Nanobody design against NADH dehydrogenase subunit N from Mameliella

The target is Mameliella NADH dehydrogenase subunit N, or possibly one domain of it: MIRAALLLCAFCASPVLAQEMTLSERLRALSAPAPTDFYEDERQGDLDLIASHAPALFGDDGAVIVMFSGPECGSCGTAWTDLQDMAQAQGVPVRLLDTGEPENAALMQALTLDTLPSYVMRDRLIRGEMPAFVLGRYLAE

The binder starts as this nanobody, numbered sequentially along the chain: QLQLVESGGGLVQAGGSMRLSCAASRNVINLVVGWHRQAPGKQRELVAKIGRRKTTYADSVKGRFTISRDNTKNTVYLQMNSLKVEDTAVYYCAAYSSGMPEVYWGQGTQVTVSS

The two are predicted to dock like this:
Amino acid sequence: MIRAALLLCAFCASPVLAQEMTLSERLRALSAPAPTDFYEDERQGDLDLIASHAPALFGDDGAVIVMFSGPECGSCGTAWTDLQDMAQAQGVPVRLLDTGEPENAALMQALTLDTLPSYVMRDRLIRGEMPAFVLGRYLAE
Amino acid sequence: QLQLVESGGGLVQAGGSMRLSCAASRNVINLVVGWHRQAPGKQRELVAKIGRRKTTYADSVKGRFTISRDNTKNTVYLQMNSLKVEDTAVYYCAAYSSGMPEVYWGQGTQVTVSS
């Protein structure tokens, strides 16, 4: 009895999702909206903000990643060094905007960025620290 | 890590009102925060979403539900009025910002509307 109960408990985690659904319920589940729709309109708003500030962000040299840093950011030094190492390994230009400069602080605010570090690419805003290998993966997309 | 804790669920009569709260472990001013619900045997669906620019509602709740944000309390609310039996579900708070590796979810709170 106890061993059979433990086996039933082990199977409870796996079969619950499949065994209680009819075919028609499964078909309705397949037609339901995907969770990724959650952010799409915010993504388009981010793209519009980036485009409207692109000269100030990326400069004439065409940086592909811009990092915001600032005076009260304990992790920004390491984050910048890691970004520079990844960028050099991939042969891409990156740019630092230090919010100690008023024009950079204003730009960060205009982009609705409120966390240091933050990153800007032409196709996304990244709010908060991101490992450099993830940033490199985004470039390959 | 972002943590989200829902509260305010329970049993309510049809036609009644209820307010759900989603307390976040950091400020929510620039997060996209949404309420989702999952009724038994159904997929999780978006109910209401508050972003930086706009607020979105599922058609089934427009005019009855209101999402709002109190940035001083790091809390997002769902005010549910004119509740119907079909609003019975587990309600989940979710939050996201661009560059986060995933959507962060709360544990859920049960809402039961009795006829």

All the structures and binding effects described here are predicted by computation, and none has been measured in a laboratory.

1. We begin with Ser97Tyr in the binder's CDR3, and the predicted effect is neutral. The serine has no steady partner, whereas the tyrosine lies against target Arg127 and hydrogen-bonds to its backbone. However, the binder shifts, and its Ser98 loses a hydrogen bond to the backbone of target Leu125. One contact seems to be traded for another, and the starting design remains the parent sequence.

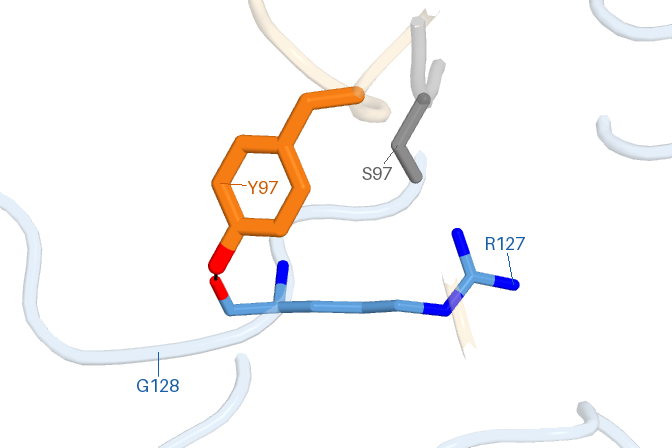
Ser97Tyr near target Arg127 and Gly128, with the old side chain in gray, the new one in orange and target residues in blue. Here and below, any dashes link polar atoms that lie close in one sampled model; only those that persist from model to model count as bonds in the text.

2. Gly34Leu, in CDR1, is predicted to destabilize the complex. The glycine only grazes target Phe38, and with leucine the binder can no longer be placed reliably on the target. There may be too little room for a branched side chain here, although we have no dependable structure to confirm that. We keep the glycine.

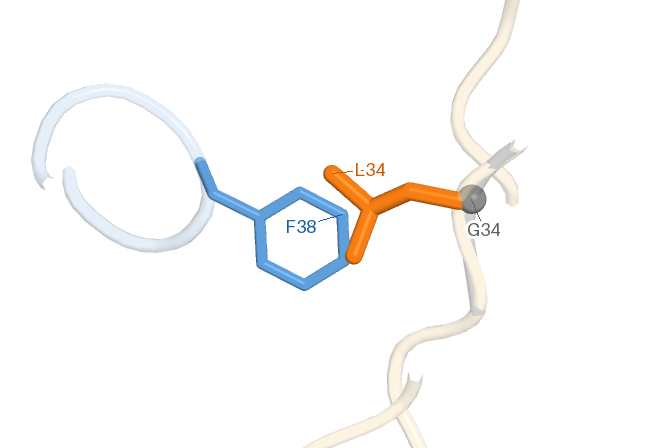
Gly34Leu beside target Phe38, with the variant laid onto the parent's pose.

3. Ser98Phe, in CDR3, gives a predicted loss. In the parent sequence, the serine rests against target Tyr39 and hydrogen-bonds to the backbone of target Leu125. Phenylalanine is much larger and has no hydroxyl, so it plausibly cannot make the same close polar approach. The variant's binding arrangement is uncertain, and the serine stays.

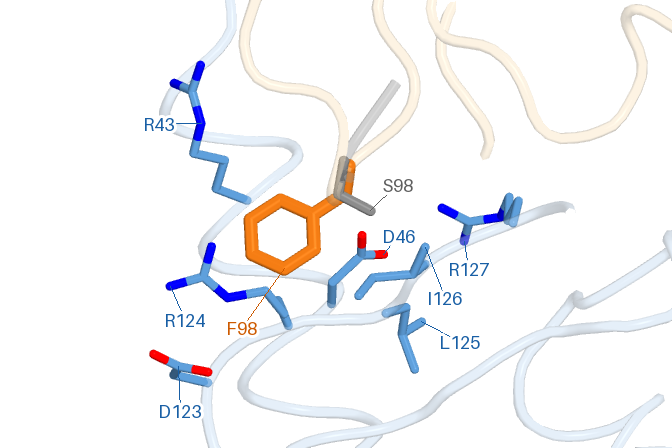
Ser98Phe with target Arg43, Asp46 and the stretch from Asp123 to Arg127.

4. For Gly99Phe, the next position along CDR3, the predicted effect is negative. The glycine lightly brushes target Leu125, Ile126, Met130 and Tyr138. Such neighbors might seem to welcome an aromatic ring, yet no trustworthy placement emerges for the variant. The loop may depend on glycine's small size or its backbone freedom, and the replacement is dropped.

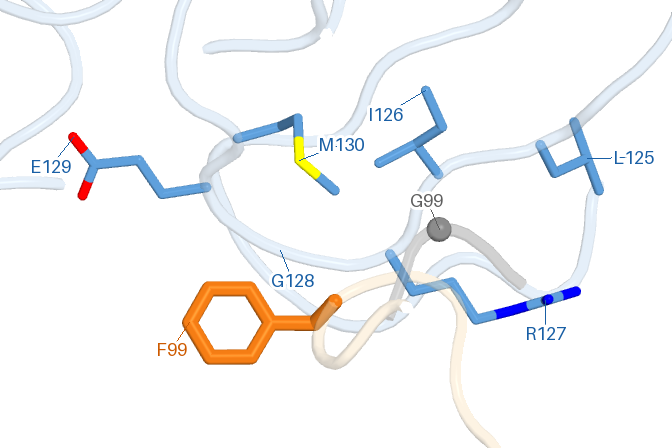
Gly99Phe laid onto the parent's pose, alongside target residues Leu125 through Met130.

5. Gly51Asn, in CDR2, is predicted to stabilize the complex greatly. Glycine hardly reaches Glu42, on a target helix, while the asparagine amide hydrogen-bonds to it, a natural pairing of a donor with an acidic residue. The binder also shifts: its Tyr96 gains a hydrogen bond to target Arg43, and its Ser98 settles against target Asp46 and Arg124. Binder Arg52 leaves the like-charged target Arg127, although binder Arg53 gives up a salt bridge to Glu42. The gain probably reflects both the new bond and the repositioning. This variant becomes the parent sequence.

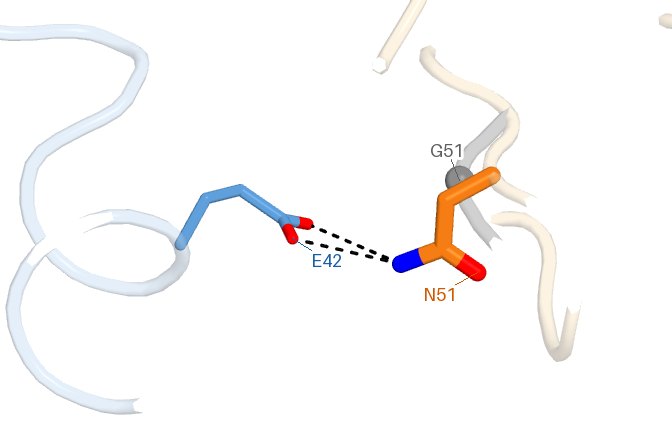
Gly51Asn and target Glu42, with the old binder laid onto the new pose.

6. Tyr96Ala, in CDR3, brings a large predicted loss. The tyrosine lies against target Tyr39 and Arg43 and hydrogen-bonds to the arginine. Alanine removes the ring and the hydroxyl together, and the binder's position becomes uncertain. The tyrosine looks like an anchor, though this variant cannot tell us which part of it matters. We retain it.

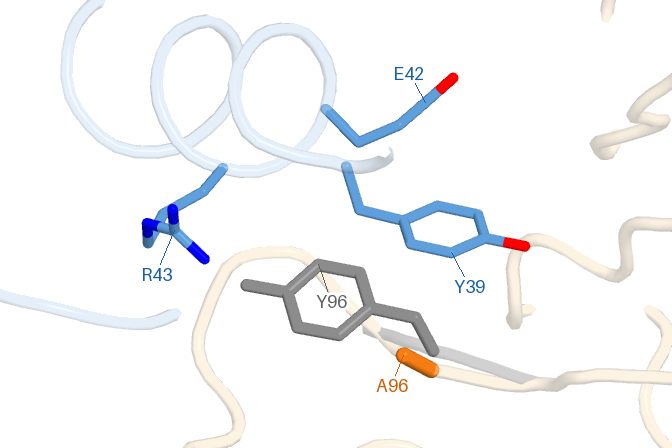
Tyr96Ala laid onto the parent's pose, with target Tyr39, Glu42 and Arg43.

7. Ser98Thr is predicted to destabilize the complex. The binder's serine now touches target Asp46 and Arg124, with hydrogen bonds to Asp46 and the target's Leu125 backbone. Threonine keeps only the first of those bonds and leans against target Glu42 and Arg43. Next door, binder Gly99 exchanges its backbone bond with Leu125 for one to Arg124. Even an added methyl group seems to disturb the loop's fit along the target strand, so the serine stays.

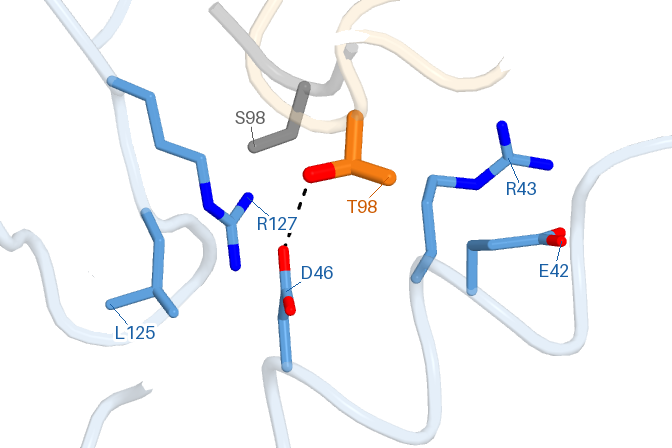
Ser98Thr in the new pose, with target Glu42, Arg43, Asp46, Leu125 and Arg127.

8. With Ser98Met, the predicted effect is negative. Methionine stretches across target Arg43, Asp46, Leu47 and Arg124, and binder Arg52 gains contact with target Asp114. But the serine's hydrogen bonds disappear, as does the backbone bond between binder Gly99 and target Leu125. Taken with phenylalanine and threonine, this suggests that a close fit to the strand is worth more than added bulk. The parent sequence is unchanged.

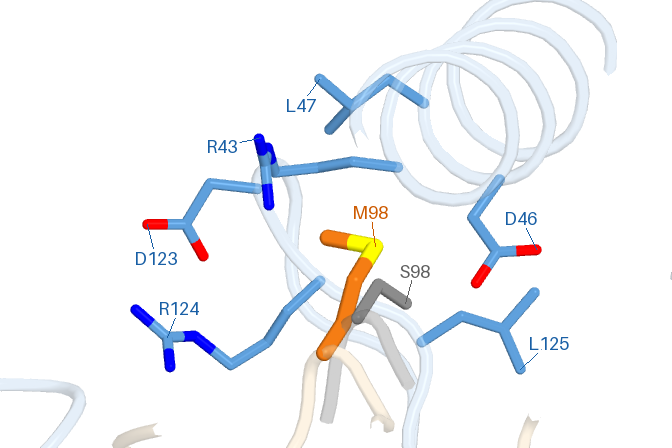
Ser98Met among target Arg43, Asp46, Leu47, Asp123, Arg124 and Leu125.

9. Ser97Asp, in CDR3, yields a predicted gain. Neither side chain has a steady target contact, so the effect appears indirect. The backbone of binder Gly34 gains a hydrogen bond to target Tyr39, and binder Ser98 leaves target Asp46 and bonds to target Arg127. Binder Tyr96 loses its hydrogen bond to target Arg43. A negative charge may suit the target's nearby arginines or adjust the loop's shape, but the contacts do not settle this. We carry Asp97 forward with Asn51.

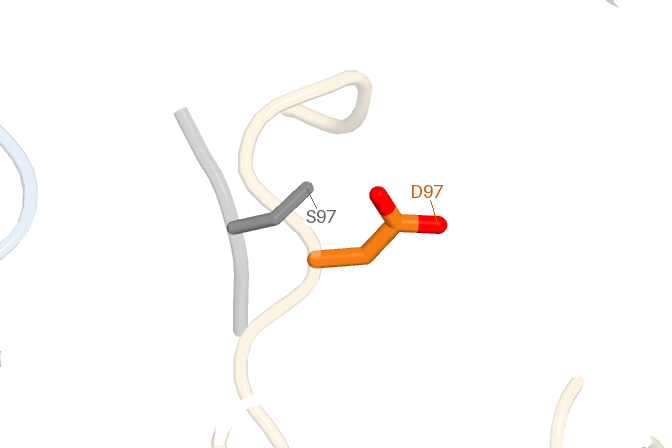
Ser97Asp, with no target residue close enough to be drawn.

10. Tyr96Ala, now made in the parent sequence containing Asp97, is predicted to destabilize the complex severely. Here the tyrosine contacts target Tyr39, Glu42 and Arg43. With alanine, the binder adopts a different pose, in which the small side chain meets target Phe38 and Tyr39. Because the hydrogen bond to Arg43 is already absent from this parent, we can infer that the broad ring matters in itself. Tyr96 stays.

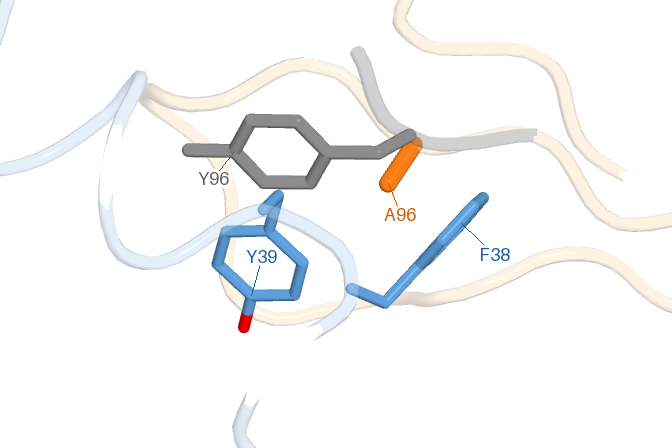
Tyr96Ala with target Phe38 and Tyr39, the old binder laid onto the new pose.

11. For Ala94Tyr, at the base of CDR3, the predicted effect is strongly negative. Alanine just reaches target Tyr39, and tyrosine makes fuller contact, but the binder shifts. Its Asn30 moves from target Thr115 and Arg127 to target Thr112 and Asp114, and its Gly34 loses the backbone bond to Tyr39. The larger ring seems to push the binder out of a more favorable position, so we keep the alanine.

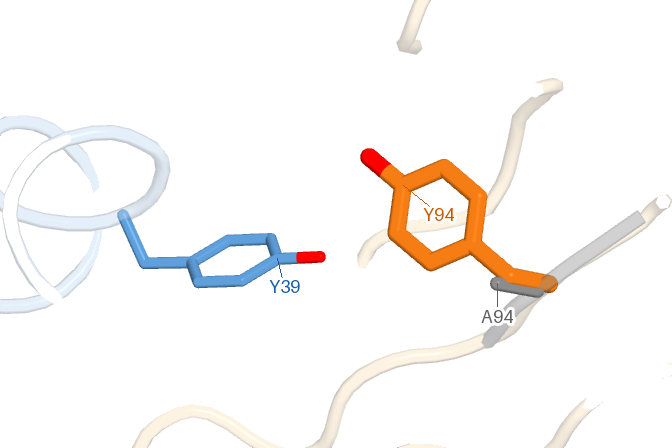
Ala94Tyr beside target Tyr39, with the old binder laid onto the new pose.

12. Tyr96Arg produces a large predicted loss. The binder's tyrosine spans target Tyr39, Glu42 and Arg43, whereas the arginine variant has no well-defined binding arrangement. Arginine could in principle pair with Glu42, but it would also bring positive charge near Arg43. Since neither a small side chain nor a long charged one substitutes, the aromatic ring is probably what suits this site, and it is retained.

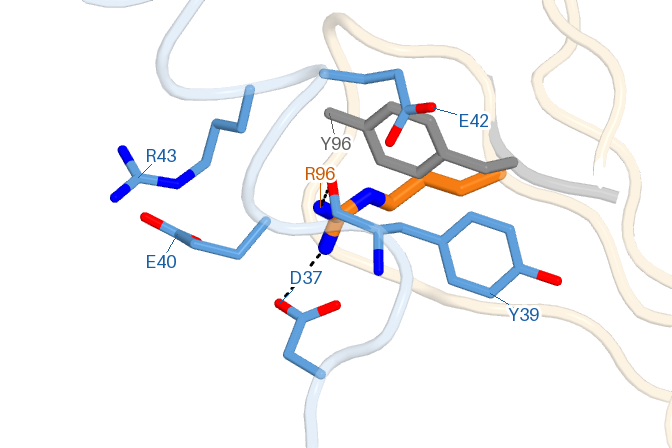
Tyr96Arg with target Asp37, Tyr39, Glu40, Glu42 and Arg43.

13. Val28Ile, in CDR1, is predicted to stabilize the complex. Neither residue touches the target steadily, and the one change elsewhere is the loss of the backbone bond from binder Gly34 to target Tyr39. The contacts therefore do not explain the gain. The extra carbon might help support CDR1 from within, but that is conjecture. Ile28 joins Asn51 and Asp97 in the parent sequence.

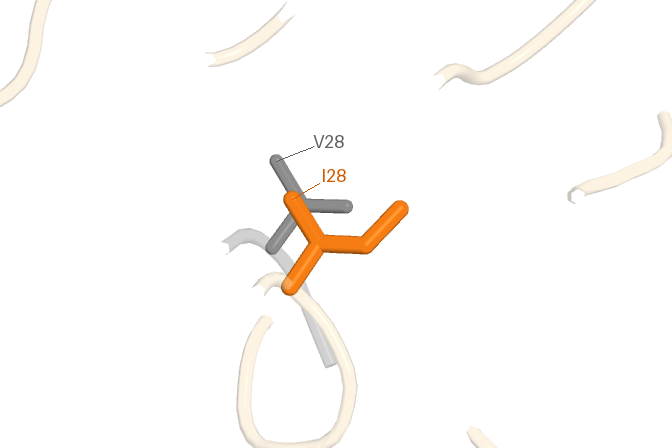
Val28Ile, with no target residue near enough to appear.

14. Met100Leu, in CDR3, has a strongly negative predicted effect. Methionine only skims target Met130 and Tyr138, and leucine keeps just the light touch on Tyr138. Elsewhere, binder Arg53 loses its salt bridge to target Asp114, and binder Ser98 loses its hydrogen bond to target Arg127. Exchanging a flexible chain for a branched one may alter the loop enough to disturb contacts farther away. We keep the methionine.

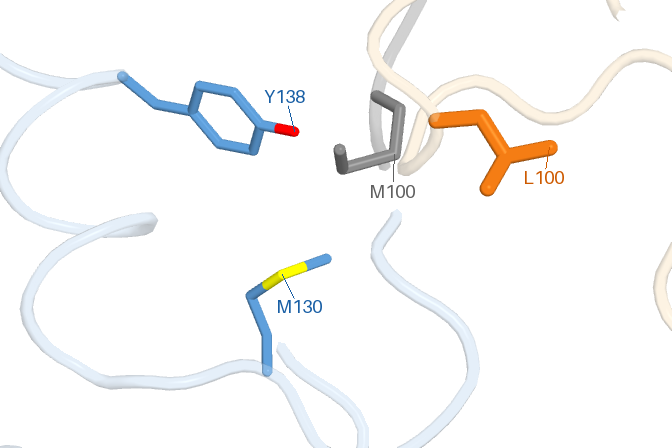
Met100Leu next to target Met130 and Tyr138.

15. Lys49Asn, in CDR2, is predicted to destabilize the complex greatly. The lysine forms salt bridges with target Asp41 and Glu42, lies along target Tyr39 and hydrogen-bonds to the backbone of target Phe38. Asparagine merely touches Phe38. The binder shifts, and its framework His36 loses contact with Phe38 and a hydrogen bond to Tyr39. This acidic patch appears to call for lysine's reach and positive charge, so Lys49 stays.

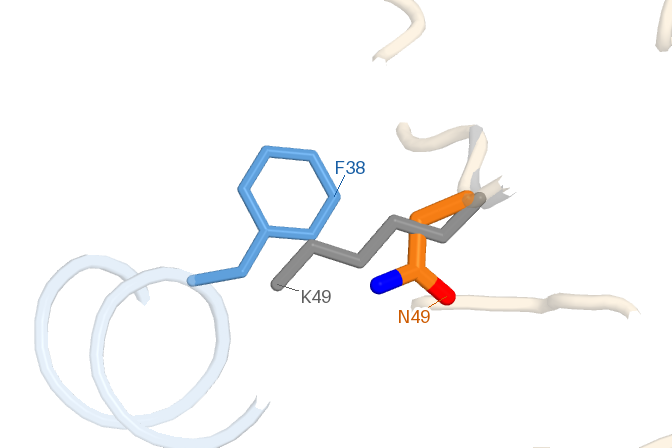
Lys49Asn and target Phe38, with the old binder laid onto the new pose.

16. Asn51Arg, in CDR2, leads to a large predicted loss. Asparagine hydrogen-bonds to target Glu42. Arginine bonds to that residue's backbone and forms a salt bridge with target Asp46, but comes close to the positive target Arg127. Binder Asp97 gains a salt bridge to Arg127, while binder Arg52 and Arg53 lose contacts with the target loop bearing Thr112 and Asp114. Repulsion and those losses may outweigh the new salt bridges. The asparagine remains.

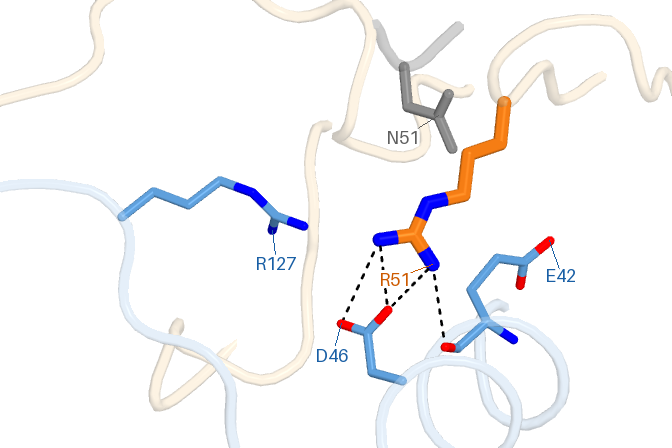
Asn51Arg among target Glu42, Asp46 and Arg127.

17. For Met100Ile, the predicted effect is strongly negative. Isoleucine sits more firmly against target Met130 than methionine does, and binder Tyr96 and Ser98 gain hydrogen bonds to target Arg43 and Asp46, respectively. However, Ser98 loses its bond to the target's Leu125 backbone, binder Gly99 its bond to target Tyr138, and binder Arg53 its salt bridge to target Asp114. As with leucine, branching seems to unsettle the wider interface, and the replacement is dropped.

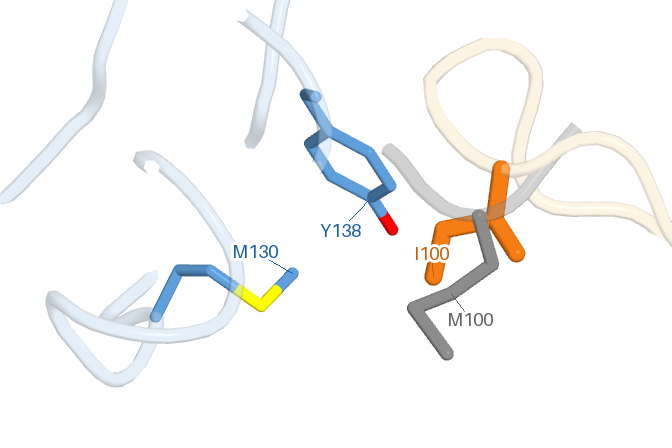
Met100Ile beside target Met130 and Tyr138.

The best design overall carries Val28Ile, Gly51Asn and Ser97Asp. It shows a large predicted gain over the starting nanobody, and its interface is modelled with confidence.

Its sequence is: QLQLVESGGGLVQAGGSMRLSCAASRNIINLVVGWHRQAPGKQRELVAKINRRKTTYADSVKGRFTISRDNTKNTVYLQMNSLKVEDTAVYYCAAYDSGMPEVYWGQGTQVTVSS

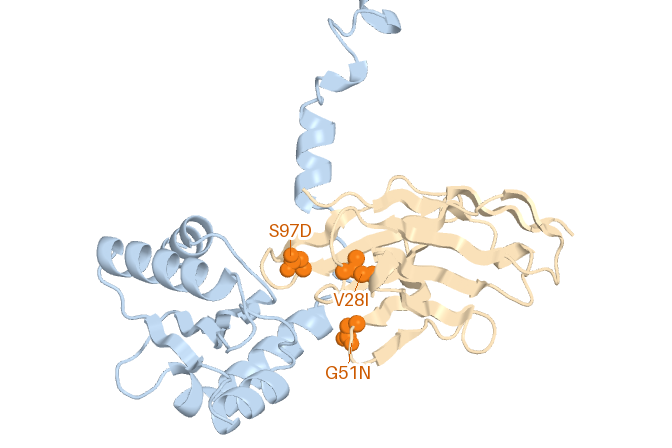
The whole final complex, with the target in pale blue, the binder in pale orange and the side chains that differ from the start as orange spheres.

So what does this target want from a binder? The predictions favor aromatic and hydrophobic cover for target Phe38 and Tyr39. Binder Tyr96 is central to that cover, with contacts also from Val32, His36, Leu46, Val103 and Trp105, which are untested here. At the target's acidic helix, they favor a long positive side chain at binder position 49, bridging target Asp41 and Glu42, and a compact, neutral hydrogen-bond donor at position 51.

Along the target strand and its surroundings, the predictions favor small binder residues: Ser98, bonding to target Leu125 and Arg127, and Gly99, bonding to target Tyr138. The flexible, unbranched Met100 is preferred after them. Binder Asn30 reaches target Thr115 and Arg127, while binder Arg52 and Arg53 pair with target Asp114. Aspartate at binder position 97 and isoleucine at 28 are favored without any steady target contact.

The predictions argue against added bulk at binder positions 34, 94, 98 and 99, branching at 100, arginine at 51, and replacing the ring at 96 or the lysine at 49. A new contact at the replaced residue often comes with losses elsewhere, so the favored side chains are those that suit the interface as a whole.